# Substitutions in a minibinder against a NUDIX hydrolase

The target is a NUDIX hydrolase from Hyphomicrobiales.

Target sequence: MTADLRVSIHTQYAALPYRPSPDGQLHVLLITSRDSGRWIIPKGWPMPGKTGPQVAAQEAFEEAGVIGKTGDVPVGSYRYVKRRRRTDSMTCLVEVFSLEVTDELERWPETRRRVRSWFTPQDAAARVDEAELKALIGMYGLPR

Starting binder sequence: DDFTAEDNLDELAGLRDVFLEIARAAGKGQPVSAQLVDLLIAFAQRLQGNFAERADPYSPETLRAANALLDKMLRILRALQ

Modelled complex:
């Protein structure tokens, strides 16, 4: 009998914010996480009555201070382990939606709690931890 | 993730700061992004839910002030839609 070891997987939605650059590449935006200061993309939990793209857009606004056009279909996904106290940890599956930035606010809800910065795809991929997220970001460095 | 009472109050302050920028622009007759208004409404509604879901950490006075501010901001934002 195989033990039922189904990992409890919790879905989150994320925005991968991007903009064109004079160098002919797309640049992507990263923010620092509130807890550890790791470089991440804006993400959050499902919201009642909202689709994945709507959550992604909301989190990009709240966490990163950017607004734009959100794709309707995920560009991919990645997993990470969210540490909790004691032995309680969870696997999060993050569905990622592109966000073409049209406006960048100087002040936004989490201005004081996060660093925000634009990177080439290569530099951004180097900064994030998750291999699957590195691969998704890397796609933005490919010729169009 | 674990939230704290400070987290909701910090988010409320951030929402108010962005709201005040919108109110200033509107008061000067400047156009205001419809997408931004919608995002602010959604954020304010989420904070209302957070305070309703976990009222215990806050004094009654703090809850009243927070909810009054959220109600006022929502009324104004909805008028801008």
């Amino acid at each position: 009998m195989t033990a039922d070891l189904r990992v409890s997987i919790h879905t989150q939605y994320a925005a991968l914010p991007y903009r064109p650059s004079p160098d002919g590449q797309l640049h992507v935006l990263l923010i620092t996480s509130r807890d550890s200061g790791r470089w991440i993309i804006p993400k959050g939990w499902p919201m009642p009555g909202k689709t994945g793209p709507q959550v992604a857009a909301q989190e990009a606004f709240e966490e990163a201070g950017v607004i734009g056009k959100t794709g309707d279909v995920p560009v991919g996904s990645y997993r990470y382990v969210k540490r909790r106290r004691r032995t309680d940890s969870m696997t999060c599956l993050v569905e990622v939606f592109s966000l073409e930035v049209t406006d960048e606010l100087e002040r936004w809800p989490e201005t004081r709690r996060r660093v925000r910065s634009w990177f080439t795809p290569q530099d951004a991929a180097a900064r994030v931890d998750e291999a699957e997220l590195k691969a998704l970001i890397g796609m933005y460095g490919l010729p169009r | 993730d674990d939230f704290t009472a400070e987290d909701n109050l910090d988010e409320l302050a951030g929402l108010r700061d962005v709201f005040l920028e919108i109110a200033r622009a509107a008061g000067k007759g400047q156009p205001v992004s419809a997408q931004l208004v919608d995002l602010l409404i959604a954020f304010a509604q989420r904070l209302q839910g957070n305070f309703a879901e976990r009222a215990d950490p806050y004094s009654p006075e703090t809850l009243r002030a927070a909810n009054a501010l959220l109600d006022k901001m929502l009324r104004i934002l909805r008028a801008l839609q």

All structures and effects described here are computed predictions, and none has been confirmed by experiment.

## Step 1. V18R

V18, on the binder's first helix, rests against target F61, W108 and P109. Replacing it with arginine is predicted to be deleterious. R18 leaves these partners for target L105, and binder D10 loses its salt bridge to target R113. A long, charged side chain probably suits this nonpolar patch poorly.

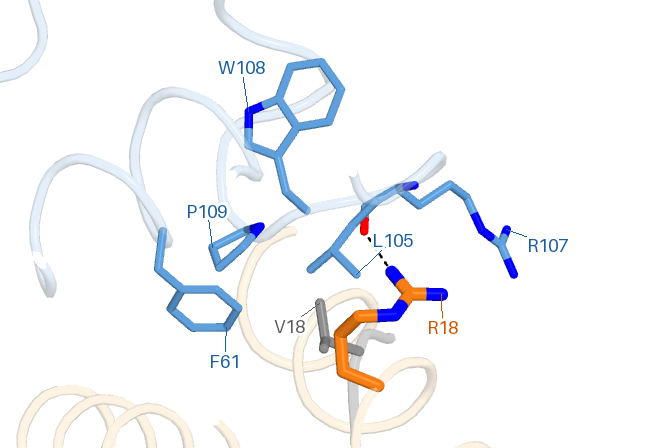
V18R beside target F61, L105, R107, W108 and P109, with the old side chain gray, the new one orange and target residues blue. The close-ups each come from a single predicted structure, whose polar contacts are dashed; only those that persist from model to model count as bonds in the text.

## Step 2. Q35L

On the second helix, binder Q35 lies against target I67 and hydrogen-bonds to the backbone of target G68. The predicted effect of leucine here is negative. L35 still meets I67 but has no polar group to offer G68, so the missing hydrogen bond is the likely cost.

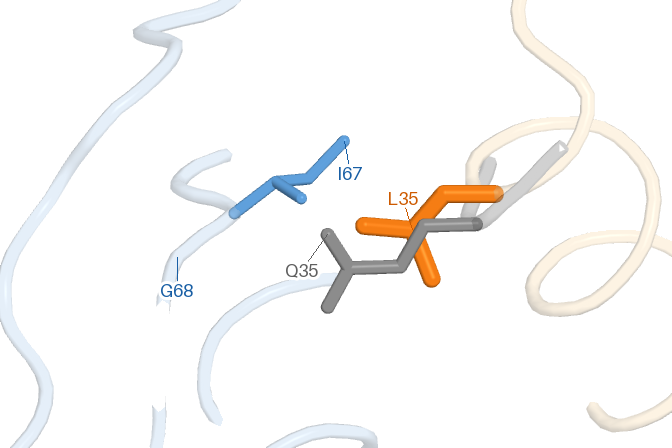
Q35L with target I67 and G68.

## Step 3. L39P

Binder L39, a turn further along, contacts target Q58, F61 and I67 and makes a backbone hydrogen bond to Q58. Proline is predicted to be deleterious. P39 retains that bond and the F61 contact but no longer packs against Q58 or I67. Binder Q35 also loses its bond to target G68, and binder L36 parts from I67, suggesting that proline disturbs this stretch of helix.

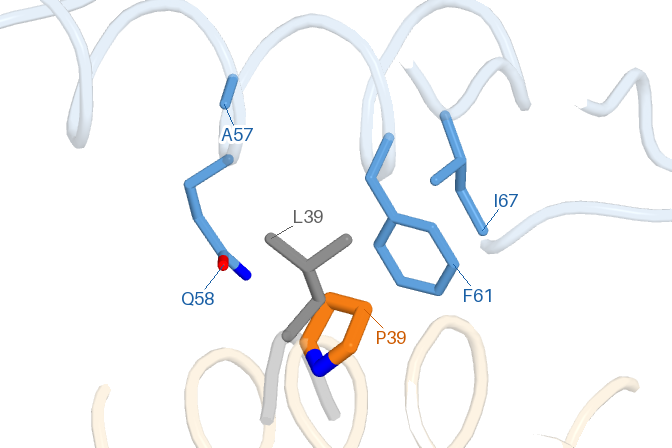
L39P among target A57, Q58, F61 and I67.

## Step 4. D2L and Q35H

Leucine replaces binder D2, a loop residue that grazes target R84 and R85, while histidine replaces Q35, the partner of target I67 and G68. Together they have a negative predicted effect. L2 finds no lasting contact, H35 only skims I67 and G68, and binder E11 gains contact with target E110. Losing the G68 bond again offers an explanation, although neither substitution is tested alone.

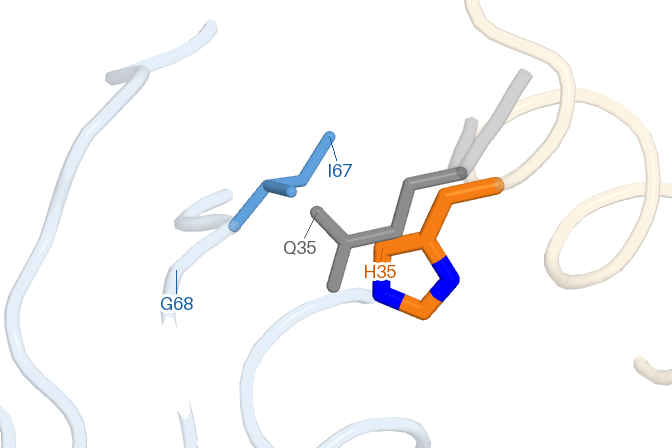
Q35H next to target I67 and G68.

## Step 5. D7W and V18I

Both substitutions fall on the first helix, where D7 forms a salt bridge with target R34 and V18 touches target F61, W108 and P109. The pair is predicted to be neutral, and the parent, the best design so far, is retained. W7 trades the bridge for packing against target R34, E110 and R113, while I18 meets target F61, R107 and W108. Gains and losses may roughly cancel.

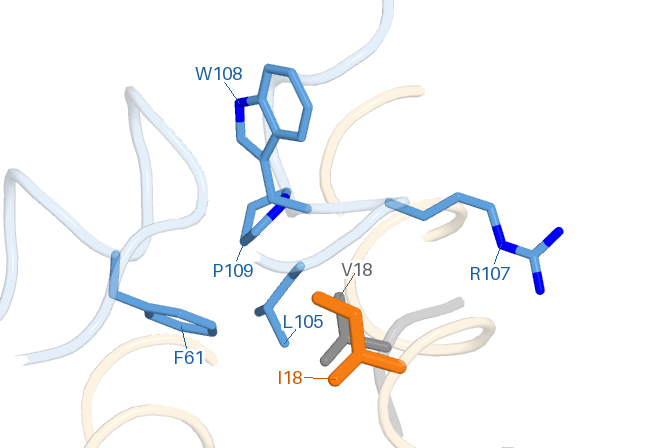
V18I with target F61, L105, R107, W108 and P109.

## Step 6. L39R

Arginine takes the place of binder L39, which sits against target Q58, F61 and I67. The predicted effect is strongly negative. The binder can no longer be placed reliably on the target, so no new contacts can be described. Burying a charge beside F61 and I67 is probably too costly.

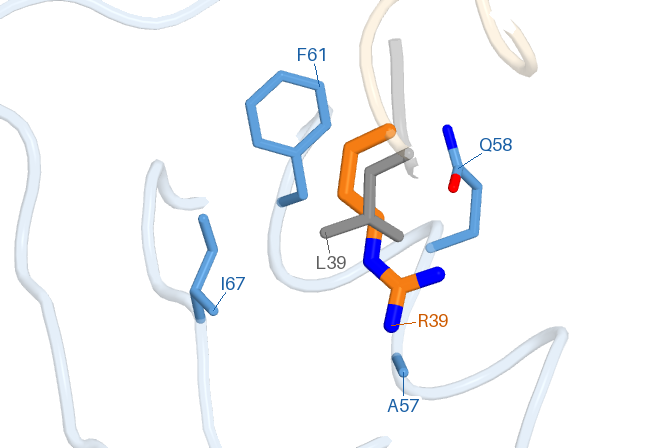
L39R and target A57, Q58, F61 and I67.

## Step 7. D10E and L36F

This step lengthens binder D10, which pairs with target R113, and enlarges L36, which touches target F61 and I67 from the second helix. The predicted effect is neutral, and neither substitution is kept. E10 preserves the salt bridge, and F36 adds target L105 to the existing contacts. Both sites appear to tolerate a larger residue of similar chemistry.

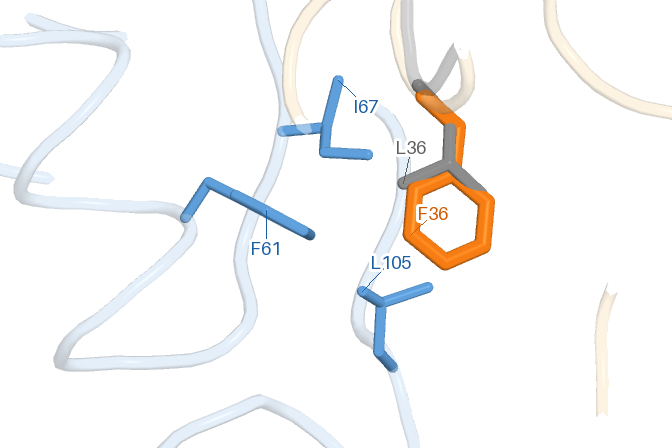
L36F beside target F61, I67 and L105.

## Step 8. G14E

Binder G14, in the first helix, makes only marginal contact with target P109. Glutamate is predicted to be neutral and is not carried forward. E14 rests on P109 and forms salt bridges with target R107 and R112. Binder D10 also gains a bridge to R112, and binder F43 reaches target F61. Such charge pairs may return little more than the cost of displacing water.

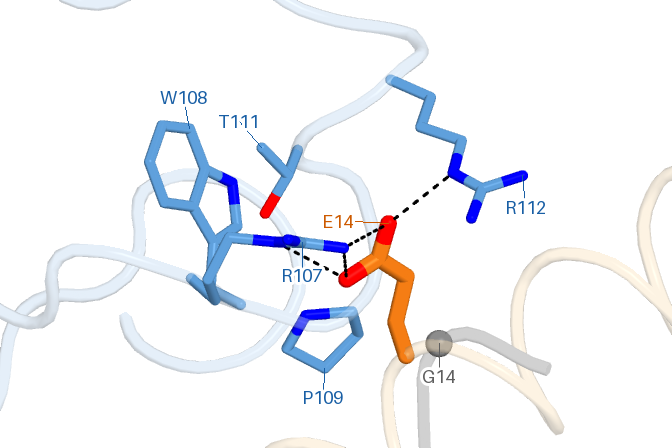
G14E among target R107, W108, P109, T111 and R112.

## Step 9. E21W and L39Q

Binder E21, which brushes target R107 from the first helix, becomes tryptophan, and L39, seated on target Q58, F61 and I67, becomes glutamine. The combination is predicted to be strongly deleterious. No dependable arrangement of the complex emerges. Other substitutions at position 39 make the loss of leucine the likelier cause, but W21 may contribute.

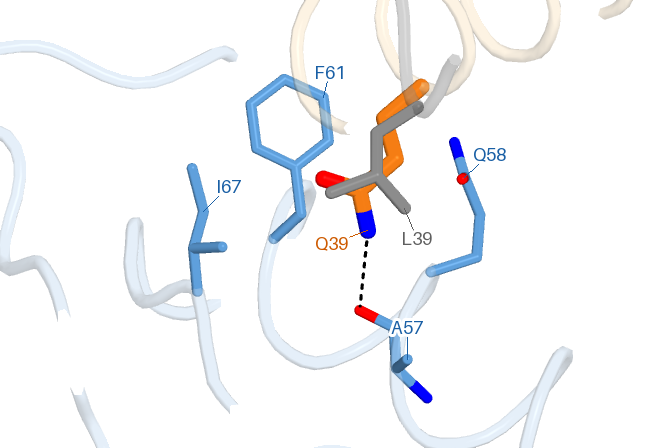
L39Q with target A57, Q58, F61 and I67.

## Step 10. D1Y

In the binder's N-terminal loop, D1 forms a salt bridge with target K82 but lies near the like charge of target D35. Tyrosine has a neutral predicted effect, so the parent stands. Y1 makes only glancing contact with target W45. Removing an attraction and a repulsion together plausibly leaves the balance unchanged.

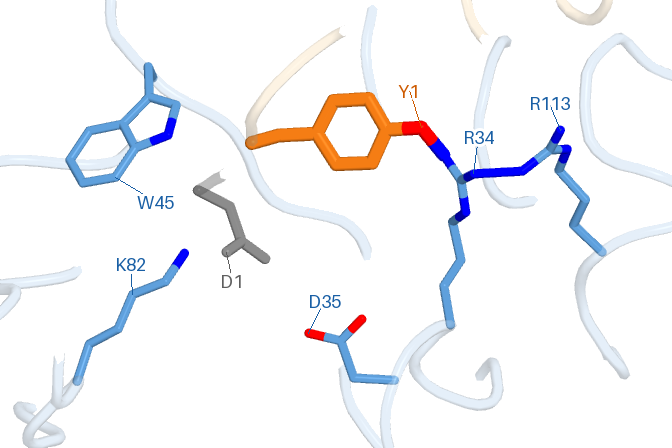
D1Y with target R34, D35, W45, K82 and R113.

## Step 11. A42T

Binder A42, on the second helix, scarcely reaches target K50 and Q58. Threonine is predicted to be beneficial, and this variant becomes the parent. T42 fits against both residues and hydrogen-bonds to K50. Its modest extra bulk and its hydroxyl group seem to fill a polar site that alanine leaves largely unused.

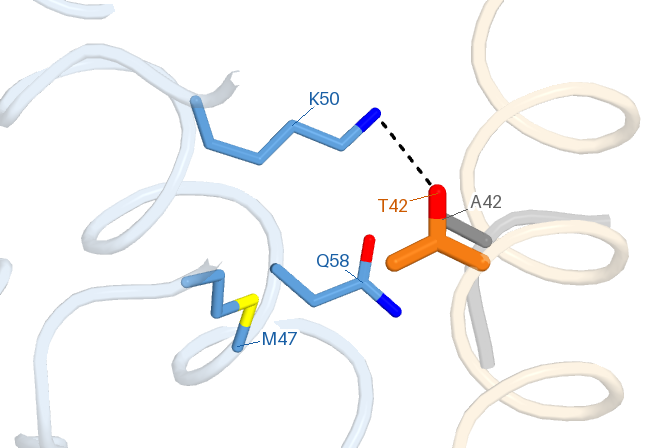
A42T near target M47, K50 and Q58.

## Step 12. D7E and L40M

In the new parent, D7 forms salt bridges with target R34 and R113, and L40 contacts target F61 from the second helix. Changing them to glutamate and methionine has a positive predicted effect, and both are carried forward.

E7 keeps the R34 bridge and now packs against R113, while M40 stays on F61. Elsewhere, binder E11 meets target E110, binder R16 approaches the like-charged target R112, and binder V18 loses F61. Longer, flexible side chains may settle more easily here, but the contacts give no clear reason and neither substitution can be credited alone.

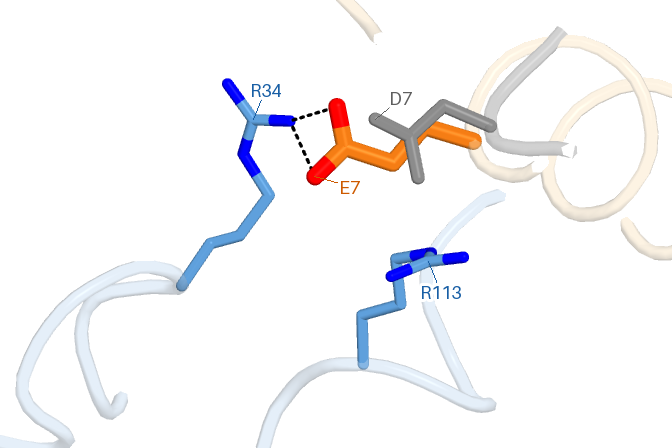
D7E with target R34 and R113.

## Step 13. L39P

Proline is again substituted for binder L39, which still contacts target Q58, F61 and I67. Against this parent, the predicted effect is strongly negative. As before, P39 holds only the F61 contact and the backbone hydrogen bond to Q58. The substitutions gained since then apparently cannot offset the lost packing and probable strain in the helix.

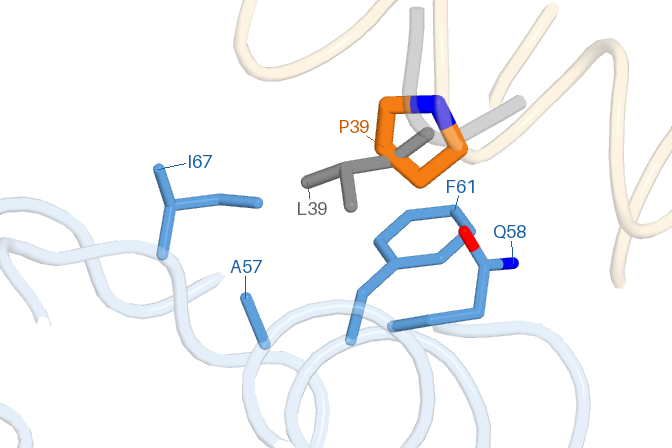
L39P beside target A57, Q58, F61 and I67.

## Step 14. Q35R

Arginine replaces binder Q35, which touches target I67 and bonds to the backbone of target G68. This substitution is predicted to be deleterious. R35 keeps only the I67 contact. Since arginine can also donate hydrogen bonds, the site seems to depend on glutamine's particular length and geometry.

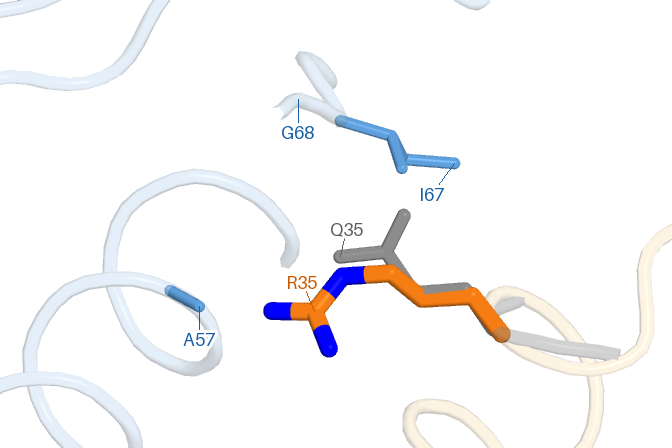
Q35R with target A57, I67 and G68.

## Step 15. Q35N and L36F

Binder Q35, the partner of target I67 and G68, is shortened to asparagine, and L36, which in this parent contacts only target F61, becomes phenylalanine. A strongly deleterious effect is predicted. N35 hardly reaches I67 or G68, whereas F36 engages target F61, I67 and L105. Binder R46 gains contact with target M47, and binder D17 stops packing against target R107. Because L36F belongs to a neutral pair in step 7, suspicion falls on the lost G68 bond, though Q35N is not isolated.

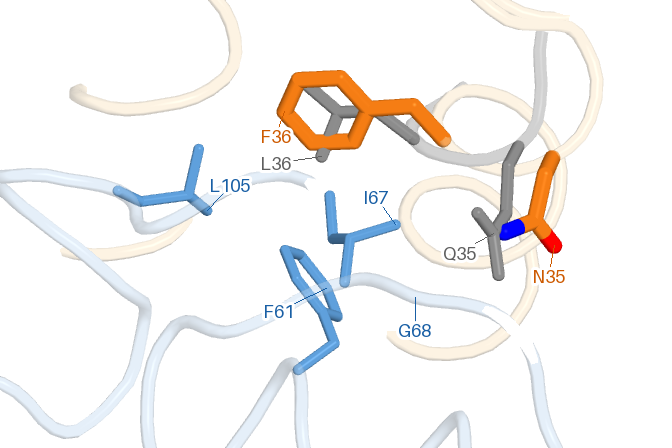
Q35N and L36F among target F61, I67, G68 and L105.

## Step 16. D17L

On the first helix, binder D17 lies against target R107 and forms a salt bridge with target R112. Leucine is predicted to be neutral and is not adopted. L17 keeps the R107 contact without the bridge. Binder V18 regains target F61 and P109, binder E11 pairs with target R113 as binder E7 leaves it, and binder R16 moves away from R112. These shifts may compensate for the lost charge pair.

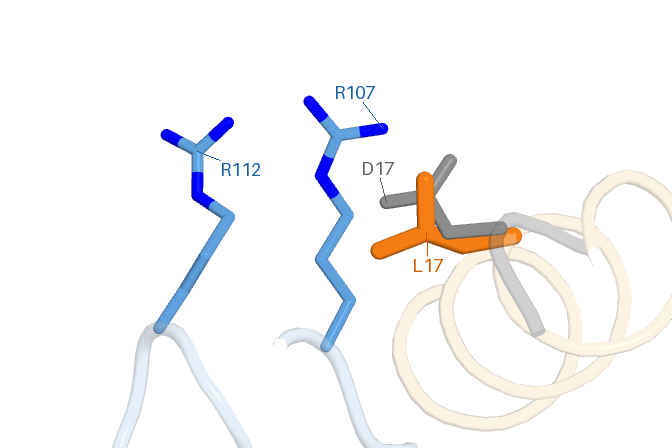
D17L with target R107 and R112.

## Step 17. F3Y

F3, in the binder's N-terminal loop, leans on target R34. With tyrosine the predicted effect is neutral, leaving the parent in place. Y3 makes the same contact, and binder R16 no longer lies near target R112. The ring presumably supplies the packing, with little help from the added hydroxyl.

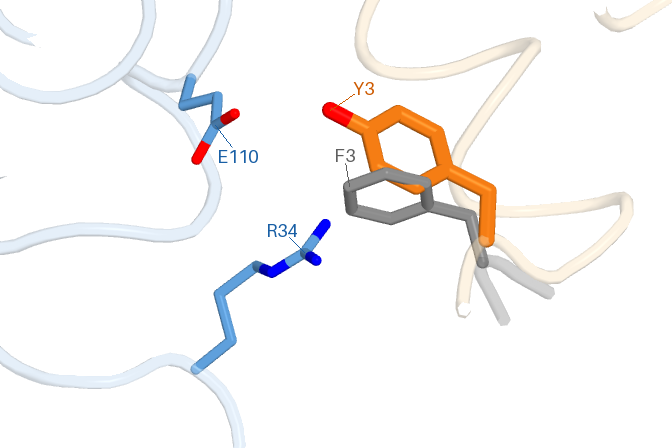
F3Y near target R34 and E110.

## Step 18. D1E

In the current parent, D1 has only faint contact with target R34 and W45. Glutamate is predicted to be neutral and is not retained. E1 remains just as loosely engaged, although binder R46 picks up target M47. Taken with D1Y, this suggests that the first residue contributes little.

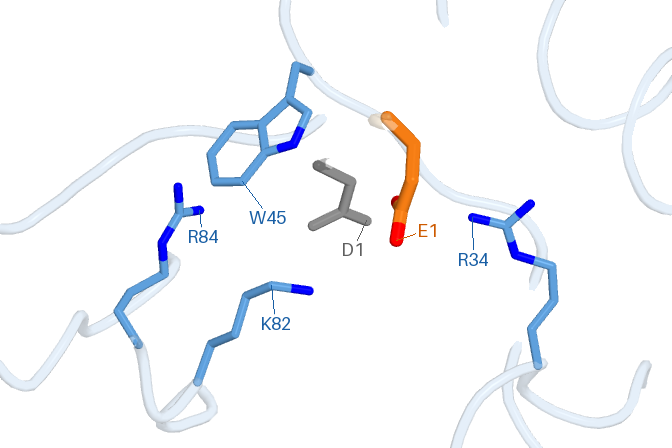
D1E with target R34, W45, K82 and R84.

## Step 19. L15G

Binder L15, on the first helix, only grazes target P109. Removing its side chain is predicted to be strongly beneficial, and the variant becomes the parent. G15 is no more engaged with P109, but binder V18 regains target F61, binder R46 meets target M47, and binder R16 leaves the vicinity of target R112. Binder E11, less favorably, nears the like charge of target E62.

Losing bulk may let the helices settle differently on the target. However, glycine usually destabilizes a helix, and these contacts do not explain the size of the effect.

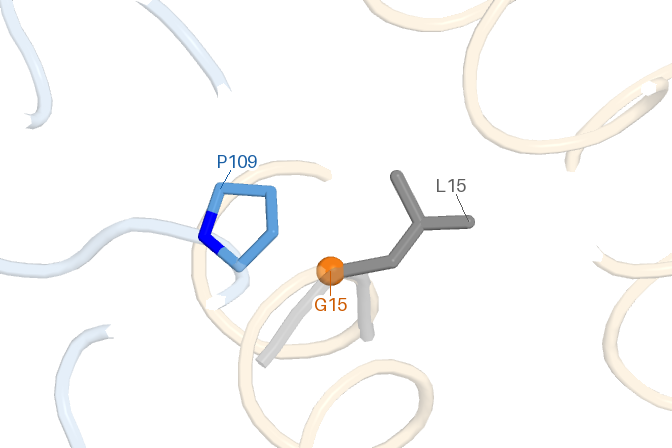
L15G beside target P109.

## The resulting design and what the predictions favor

The best design overall carries D7E, L15G, L40M and A42T, and their combined predicted effect relative to the start is strongly positive.

Final binder sequence: DDFTAEENLDELAGGRDVFLEIARAAGKGQPVSAQLVDLMITFAQRLQGNFAERADPYSPETLRAANALLDKMLRILRALQ

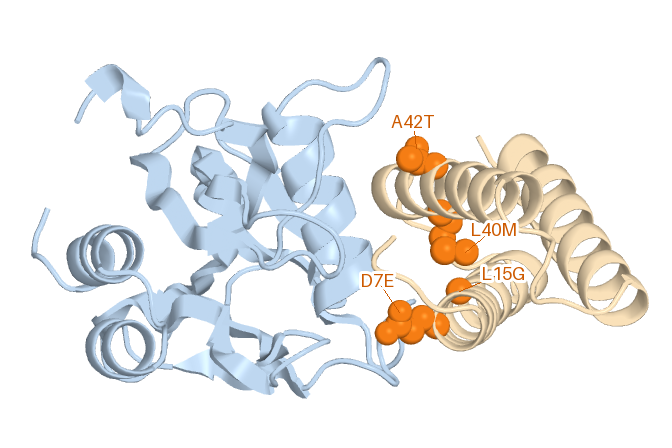
The final complex, with the target pale blue, the binder pale orange and the side chains that differ from the start as orange spheres.

The predictions favor a nonpolar core against target F61 and I67, centered on binder L39 and supported by L36, M40 and V18, with binder F43 against target E62 and P109. Around it they favor polar groups of suitable reach: glutamine at binder position 35 for the backbone of target G68, and threonine at 42 for target K50 and Q58. Glycine is preferred to leucine at binder position 15, for reasons that remain uncertain.

In the confidently modelled final complex, the acidic binder residues E6, E7, D10 and D17 pair with an arginine-rich surface formed by target R34, R107 and R113, while binder R46 pairs with target E62. This charged region appears tolerant, since adding salt bridges at position 14 or removing one at 17 changes little. The substitutions tried at binder positions 1 and 3 are similarly neutral. The predictions argue against charged, polar or helix-breaking residues at binder position 39, arginine at 18, and replacements at 35 that give up the hydrogen bond to the target backbone.